Target, the PX domain of rat sorting nexin-17: MHFSIPETESRSGDSGGSTYVAYNIHVNGVLHCRVRYSQLLGLHEQLRKEYGANVLPAFPPKKLFSLTPAEVEQRREQLEKYMQAVRQDPLLGSSETFNSFLRRAQQET

Starting antibody Fv: VH: QVQLVQSGAEVKKPGASVKVSCKAFGYTFTGNLIHWVRQAPGQGLEWVGWIFPEVDFIRYAQKFQGRVTMTRDTSISTAYMELSRLRSDDTAVYYCARLPTVLSSPDDSWGQGTMVTVSS VL: DIQMTQSPSSVSASVGDRVTIACQASQYTNNLLNWYQQRPGKAPQLLIYKASNLQSGVPSRFSGSGSGTDFTLTINSLQPEDFATYYCQQFGRYPFTFGGGTKLEIK

Predicted starting complex, target first:
Amino acid sequence: MHFSIPETESRSGDSGGSTYVAYNIHVNGVLHCRVRYSQLLGLHEQLRKEYGANVLPAFPPKKLFSLTPAEVEQRREQLEKYMQAVRQDPLLGSSETFNSFLRRAQQET
Amino acid sequence: QVQLVQSGAEVKKPGASVKVSCKAFGYTFTGNLIHWVRQAPGQGLEWVGWIFPEVDFIRYAQKFQGRVTMTRDTSISTAYMELSRLRSDDTAVYYCARLPTVLSSPDDSWGQGTMVTVSS
Amino acid sequence: DIQMTQSPSSVSASVGDRVTIACQASQYTNNLLNWYQQRPGKAPQLLIYKASNLQSGVPSRFSGSGSGTDFTLTINSLQPEDFATYYCQQFGRYPFTFGGGTKLEIK
Repeated sequence: MHFSIPETESRSGDSGGSTYVAYNIHVNGVLHCRVRYSQLLGLHEQLRKEYGANVLPAFPPKKLFSLTPAEVEQRREQLEKYMQAVRQDPLLGSSETFNSFLRRAQQET
Repeated sequence: QVQLVQSGAEVKKPGASVKVSCKAFGYTFTGNLIHWVRQAPGQGLEWVGWIFPEVDFIRYAQKFQGRVTMTRDTSISTAYMELSRLRSDDTAVYYCARLPTVLSSPDDSWGQGTMVTVSS
Repeated sequence: DIQMTQSPSSVSASVGDRVTIACQASQYTNNLLNWYQQRPGKAPQLLIYKASNLQSGVPSRFSGSGSGTDFTLTINSLQPEDFATYYCQQFGRYPFTFGGGTKLEIK
């Protein structure tokens, strides 16, 4: 199973609120789910609590303001590497936390 | 066919370093972990660590932390394990392996092993 | 580190026998445990992944079971090619430790 995040999209919130960046996660070249940074940060924080910070790959830092297109592209690349590393780690990739995240994200997409 | 081919046997003195190579054939090198496992003569298996070549992400068993370095060269599909400050109890056959993960489908593949002998 | 205790350390058996090999973890592994076969002078080969899942191409006379900390590899109707050393390995916690091995010898 090969993860990639080949593209991002601007999307509107469910209530017609502000826009956000969605990161389109593909599995073996097929779109699996669309997630935003805060959802991936939630996954990271839960894994960090369960396994310790020194077990986790680096996660891109939170920003207070909207990202430029170049910053979005840099974050996309960092999130792609993160997801690939977590998936390939025999421990982290086997975790219920990671697999339940993927299942919920697919259902909500 | 998947194949992992390791460098030849090494004889080292205590305090030296050794670097073992593992060249991959027949699969996408960057998309798979390479594990390193050793086996002292007449003894069981011991996990040393793994490297994920795509992003140069690495995990070492704590016992080897500070003495082992795992690297890769993706242009020649080759992983390396270097062990420094060698001592006699590092004498072992060192294997590289592609092992399946929870979500992986490929069969396991092992190198032929590299004997490293540490003696004065 | 999780200690993996295999028993017995060796067993003598005849072709056609049923053999059971035990592996006990010092802590829960969440069933993240593999079984390997190693013939003399050869690299190990995977038999069972995640406690009970038979690897492709492995004969159905091999099976794995267990839960919690206690795991079992069973070989039904031993064949001549099954005389080897068997290892369990947990990957529920770093480092990924192996059992001490069980040598299966011809009687």

The site is largely helical and centres on target residues K81 to S94, with N54, V55 and the N-terminal M1 and H2 alongside. Binder residues carry the prefix H: (heavy) or L: (light) and are numbered sequentially along each chain; target residues have no prefix. All structures, and all gains, losses and neutral effects, are computed rather than measured.

Trial 1 makes H:E54->Q/L:L32->F/L:F91->L. Originally H:E54 hydrogen-bonds to Q84, L:L32 rests against S94 and L:F91 against P90. Predicted affinity decreases sharply. Both new light-chain residues contact P90, but H:Q54 only grazes H2 and Q84, and L:Y94 loses its packing against D89. Either loss could contribute, though no single substitution can be blamed.

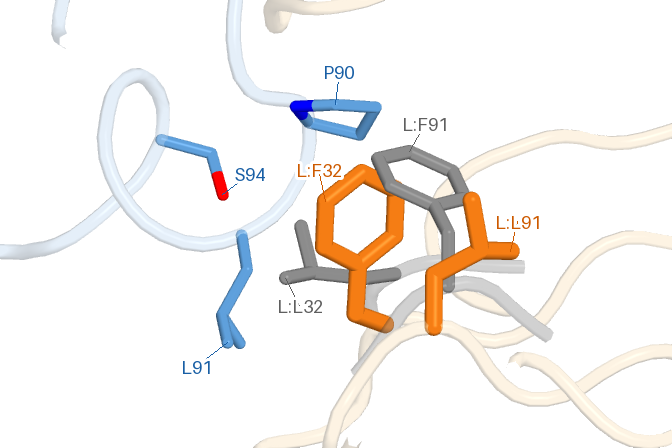
L:L32->F/L:F91->L near P90, L91 and S94, with old side chains gray, new ones orange and target residues blue. The close-ups each come from a single predicted structure, whose polar contacts are dashed; the text counts only contacts that most of the models share.

Trial 2, H:L33->N/H:S105->L, replaces a CDR-H1 leucine lying against Q88 and P90 and a CDR-H3 serine with no stable contact. The modelled interface deteriorates. H:N33 hydrogen-bonds to the Q88 backbone, H:L105 stays unengaged, and H:F52 loses A85. In this setting the new bond may not repay the lost packing.

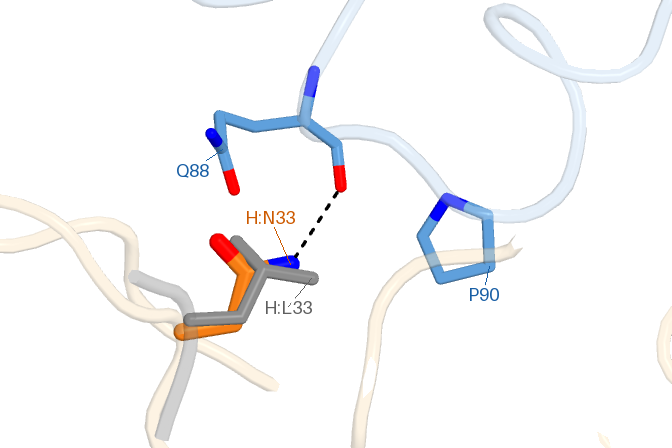
H:L33->N beside Q88 and P90.

Trial 3 combines H:G31->S/H:L33->N/L:F91->L. The glycine skims Q88, the leucine contacts Q88 and P90, and the phenylalanine meets P90. A large decrease in predicted affinity follows. H:N33 and the H:S31 backbone both hydrogen-bond to Q88, but H:N33 misses P90 and L:Y94 no longer packs against D89. Extra hydrogen bonds apparently do not guarantee a better fit.

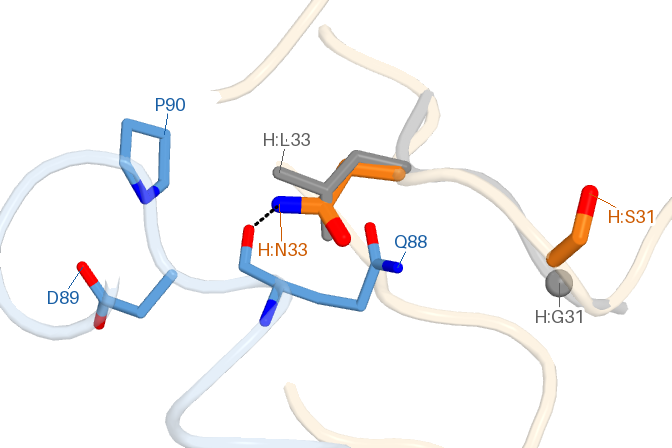
H:G31->S/H:L33->N with Q88, D89 and P90.

In trial 4, H:L103->V/H:S104->I/L:N53->T, only the leucine initially reaches the target, brushing M1 and R87. Predicted affinity is essentially unchanged, and the starting design is retained. H:V103 and H:I104 both settle against R87, while H:F52 loses A85. Nonpolar contact with this arginine seems to bring little net benefit.

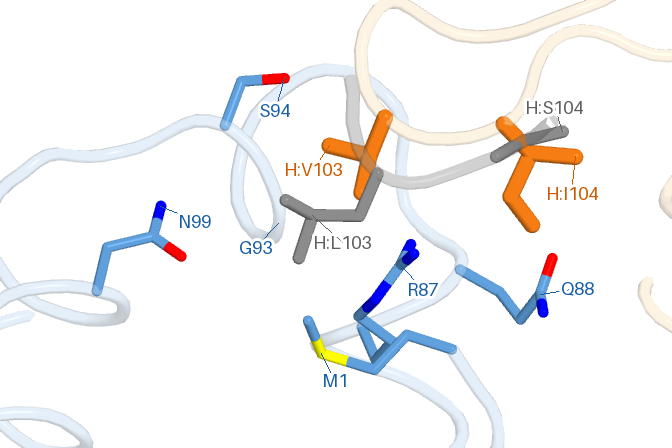
H:L103->V/H:S104->I near M1, R87 and Q88.

Trial 5 introduces H:W50->V/H:L103->W. The CDR-H2 tryptophan lies across D89 and P90, while the leucine lightly touches M1 and R87. The modelled interface deteriorates severely, and the binder cannot be placed reliably. Valine probably cannot replace the broad indole surface over P90, although the bulk of H:W103 may also interfere.

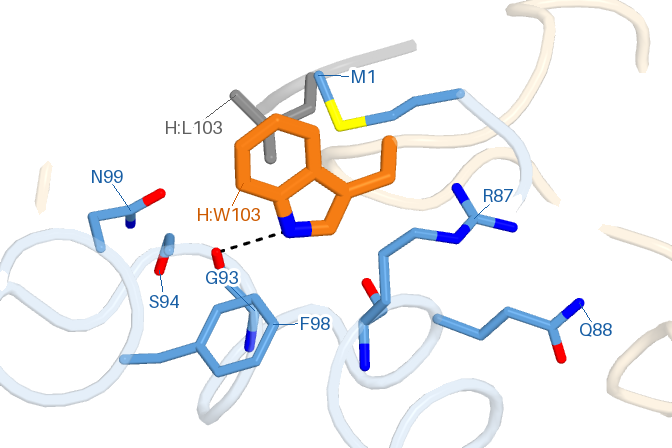
H:L103->W with M1, R87, G93 and neighbouring target residues.

Trial 6 tests H:E54->L/H:R59->W/H:L103->Q. H:E54 bonds to Q84, H:R59 contacts V55 and hydrogen-bonds to its backbone, and H:L103 grazes M1 and R87. Predicted affinity decreases steeply. No dependable binding geometry emerges, so the loss of the CDR-H2 hydrogen bonds is only a plausible cause.

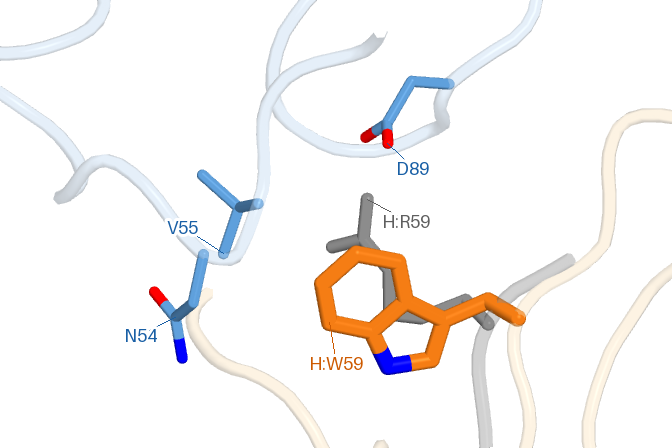
H:R59->W near N54, V55 and D89.

Trial 7, H:V55->L/H:R59->Y, alters the valine touching K81 and the arginine bonded to the backbone of target V55. The modelled interface deteriorates. H:L55 meets Q84 instead, H:Y59 scarcely reaches V55, and H:F52 loses Q84 and A85. Tyrosine's failure to reproduce the arginine's hydrogen bond may explain part of the decline.

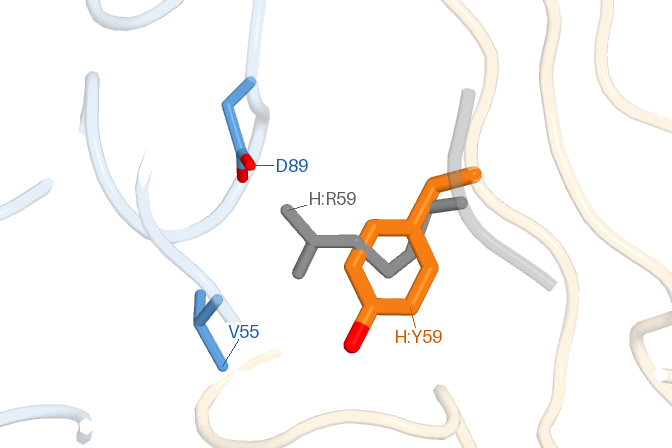
H:R59->Y beside target V55 and D89.

Trial 8 makes H:F57->V/L:L32->Y/L:G92->Y. Beforehand, H:F57 contacts P57 and A85, L:L32 contacts S94, and L:G92 just reaches L91. Predicted affinity decreases greatly, and the binder's placement becomes uncertain. Removing an aromatic contact on one side while possibly crowding the other could account for this.

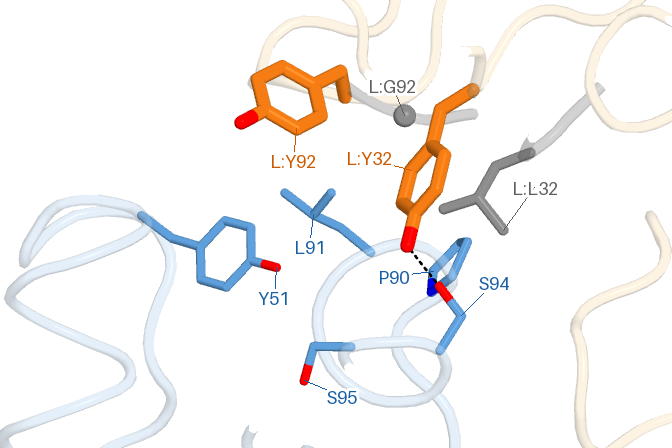
L:L32->Y/L:G92->Y near P90, L91 and S94.

Trial 9, H:L33->W/H:F52->Y/L:L32->W, enlarges the leucine on Q88 and P90, the phenylalanine on Q84, A85 and Q88, and the leucine on S94. The modelled interface deteriorates. H:W33 and H:Y52 hydrogen-bond to Q88, but the binder shifts, L:W32 finds no lasting partner, and L:F91 leaves P90. The larger side chains may displace the binder from its earlier contacts.

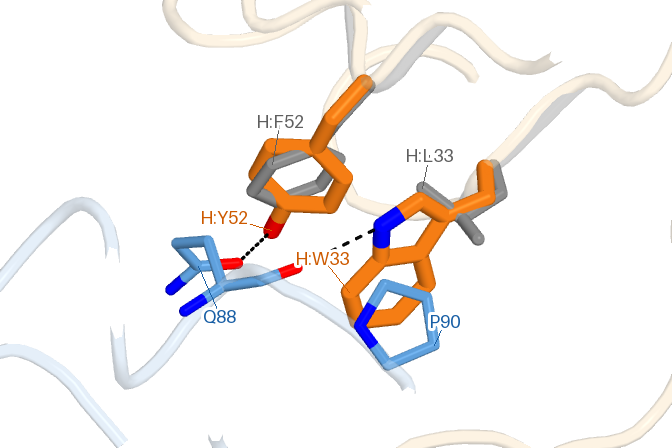
H:L33->W/H:F52->Y at Q88 and P90, with the old binder superposed on the new pose.

Trial 10 applies H:E54->Q/H:L103->V/L:F91->L to residues that respectively bond to Q84, brush M1 and R87, and contact P90. Predicted affinity holds roughly steady, and nothing is carried forward. H:V103 lies against R87 and H:Q54 lacks the Q84 bond, while L:L91 keeps P90. Since trial 1 shares the other substitutions, the comparison suggests that L:L32->F is harmful, that H:L103->V compensates, or both.

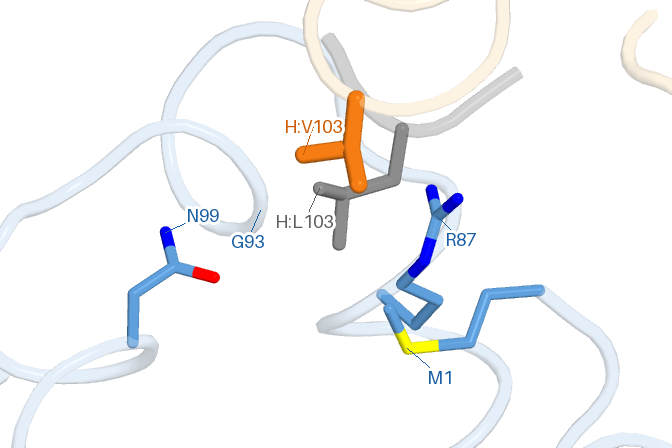
H:L103->V with M1, R87, G93 and N99.

Trial 11 makes H:L33->N/H:L103->D/H:S104->L. H:L33 contacts Q88 and P90, H:L103 grazes M1 and R87, and H:S104 has no steady partner. The modelled interface improves slightly, making this the best design so far. H:N33 hydrogen-bonds to both the backbone and side chain of Q88, H:D103 forms a salt bridge with R87, and H:L104 remains free. Because H:N33 also appears in the unfavorable trials 2 and 3, charge pairing is an attractive explanation, though it is not isolated.

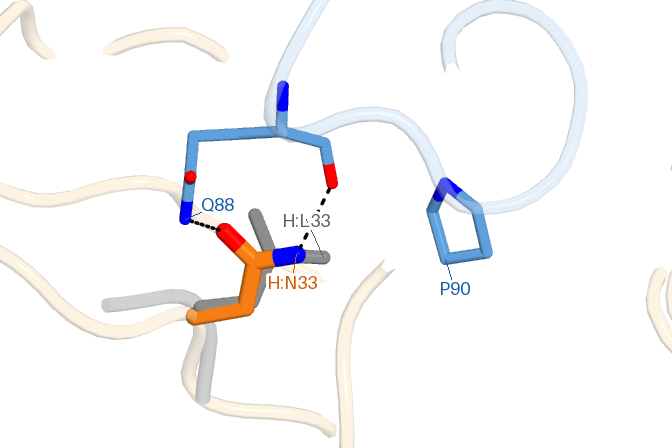
H:L33->N at Q88 and P90.

Trial 12 adds H:I58->P/L:F91->L to that design. The isoleucine makes no stable contact, and the phenylalanine rests on P90. Predicted affinity decreases. L:L91 still reaches P90, but H:N33 changes its bonding to Q88 and H:F57 loses A85. H:P58 stays off the target, yet proline could distort the backbone between H:F57 and H:R59; the smaller leucine may also fit less well.

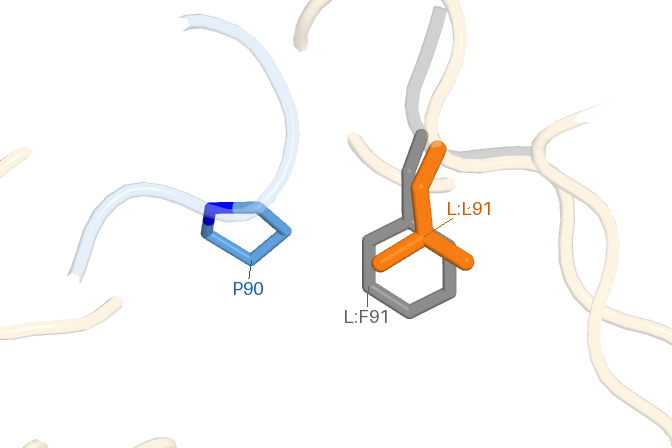
L:F91->L beside P90.

Trial 13 introduces H:G31->S/H:T101->D/H:S105->L. The glycine lightly touches Q88, the threonine skims R87 and Q88, and the serine is unengaged. Predicted affinity increases, and all three substitutions join the best design so far. H:D101 lies against P90, whereas H:S31 and H:L105 make no steady contact. Elsewhere H:R59 gains a salt bridge with D89 and H:N33 gains packing against Q88, although H:V55 loses K81. The benefit may therefore be partly indirect.

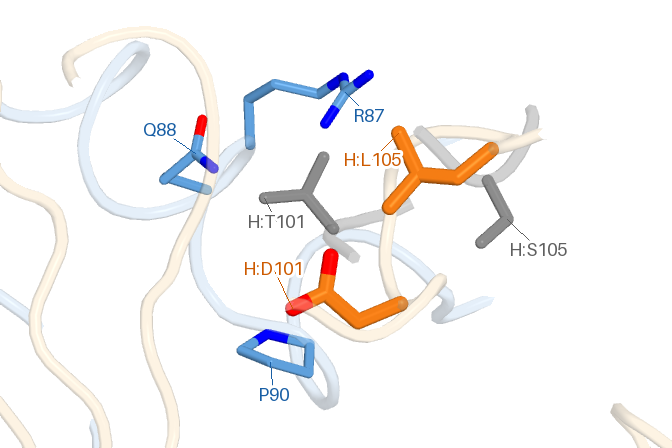
H:T101->D/H:S105->L with R87, Q88 and P90.

In trial 14, H:S31->D/H:P100->A/L:L32->N, only the leucine starts with a stable contact, to S94. The modelled interface deteriorates markedly. H:D31 merely brushes Q88, L:N32 hardly reaches S94, and H:A100 stays clear. H:D101 exchanges P90 for a salt bridge with R87, and H:N33 loses its bond to the Q88 side chain. Removing the proline may loosen CDR-H3, compounding the weaker S94 contact.

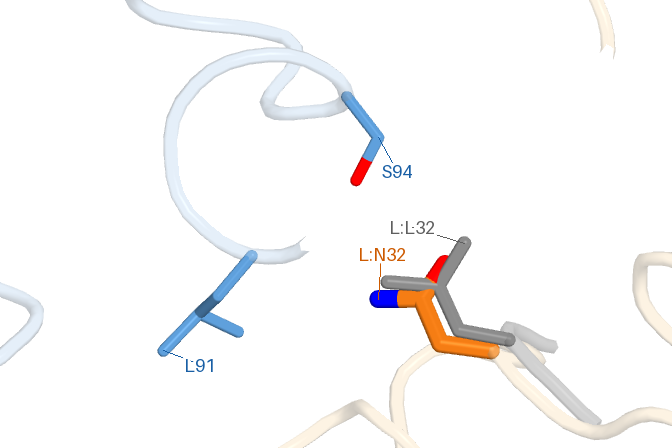
L:L32->N near L91 and S94.

Trial 15, L:N53->S/L:R93->G, changes a non-contacting CDR-L2 asparagine and a CDR-L3 arginine that grazes target L91. A slight increase in predicted affinity makes this the best design so far. L:S53 remains off the target and L:G93 still only grazes L91, so the contacts do not explain the gain.

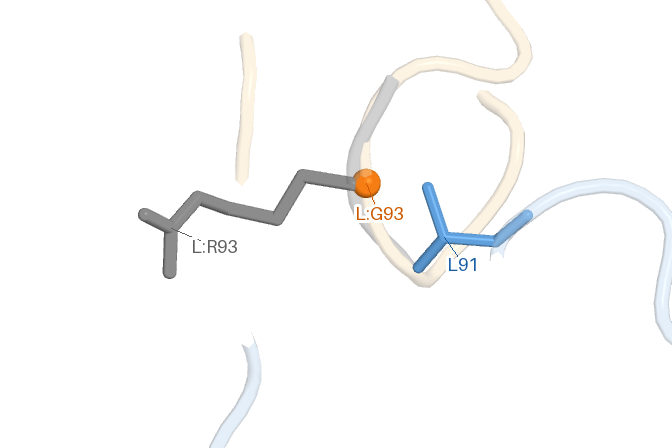
L:R93->G beside target L91.

Trial 16 tests L:T29->I/L:F91->L. The threonine has no steady partner, and the phenylalanine now touches P90 and L91 only lightly. Predicted affinity decreases sharply. The new residues' own contacts are much the same, but H:D101 trades P90 for R87, and H:N33 and H:R59 lose packing against Q88 and V55. The substitutions may act indirectly, by altering how the loops are supported.

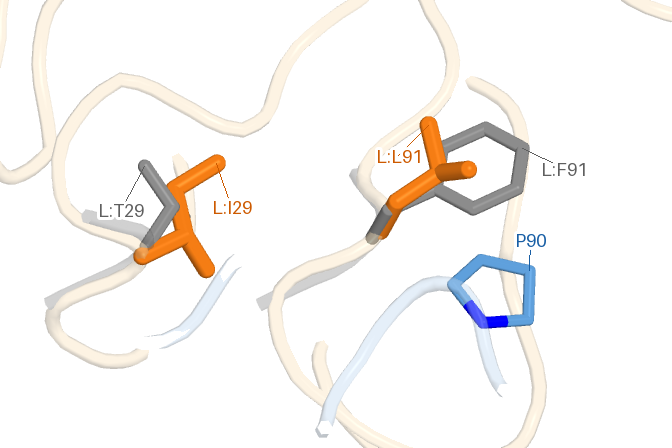
L:T29->I/L:F91->L with P90.

Trial 17 makes H:E54->Q/H:D103->S/L:G93->F. The glutamate now just brushes target H2, the aspartate pairs with R87, and the glycine skims L91. The modelled interface deteriorates. H:Q54 and L:F93 remain marginal, while H:S103 only grazes R87. Loss of that salt bridge is the likeliest cause, and a new one between H:D56 and K81 apparently does not compensate.

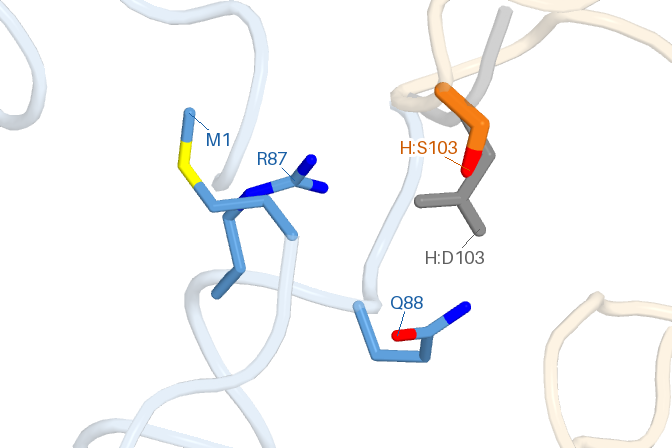
H:D103->S near M1, R87 and Q88.

The best design overall comes from trial 15: VH: QVQLVQSGAEVKKPGASVKVSCKAFGYTFTSNNIHWVRQAPGQGLEWVGWIFPEVDFIRYAQKFQGRVTMTRDTSISTAYMELSRLRSDDTAVYYCARLPDVDLLPDDSWGQGTMVTVSS VL: DIQMTQSPSSVSASVGDRVTIACQASQYTNNLLNWYQQRPGKAPQLLIYKASSLQSGVPSRFSGSGSGTDFTLTINSLQPEDFATYYCQQFGGYPFTFGGGTKLEIK

It carries H:G31->S/H:L33->N/H:T101->D/H:L103->D/H:S104->L/H:S105->L/L:N53->S/L:R93->G. Its predicted affinity is far higher than that of the starting design, and its interface is modelled with confidence.

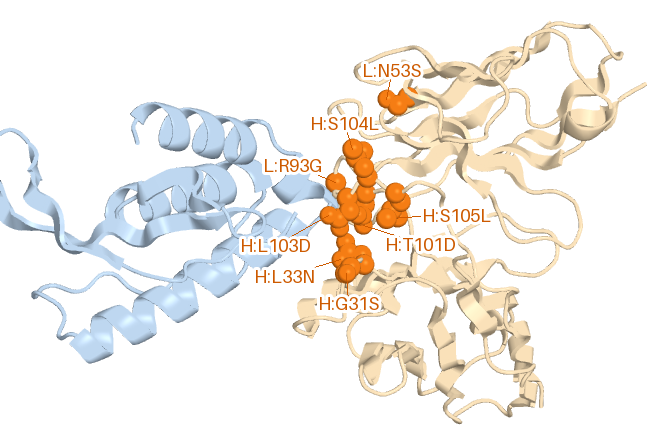
The final complex, with the target pale blue, the binder pale orange and side chains that differ from the start as orange spheres.

The predictions favor a binder that covers P90 and L91 with aromatic side chains and gives the surrounding polar residues specific partners. H:W50, L:Y94 and L:F96 form that cover, with L:Y94 also hydrogen-bonding to D89. H:F52 contacts Q88, H:F57 spans K81, Q84 and A85, and the compact H:V102 fits among R87, Q88, P90 and G93. Around them, the favored combination has asparagine at H:33 for Q88, arginine at H:59 for D89 and the V55 backbone, aspartate at H:103 for R87, and aspartate at H:101 beside P90. Since substitutions always come in groups, these individual preferences are inferences.

The predictions also favor keeping leucine at L:32 and phenylalanine at L:91, where no replacement accompanies an improvement. They disfavor combinations that shrink H:W50 or H:F57, put an aromatic residue at H:59, introduce proline at H:58, remove it from H:100, or give up the charge facing R87.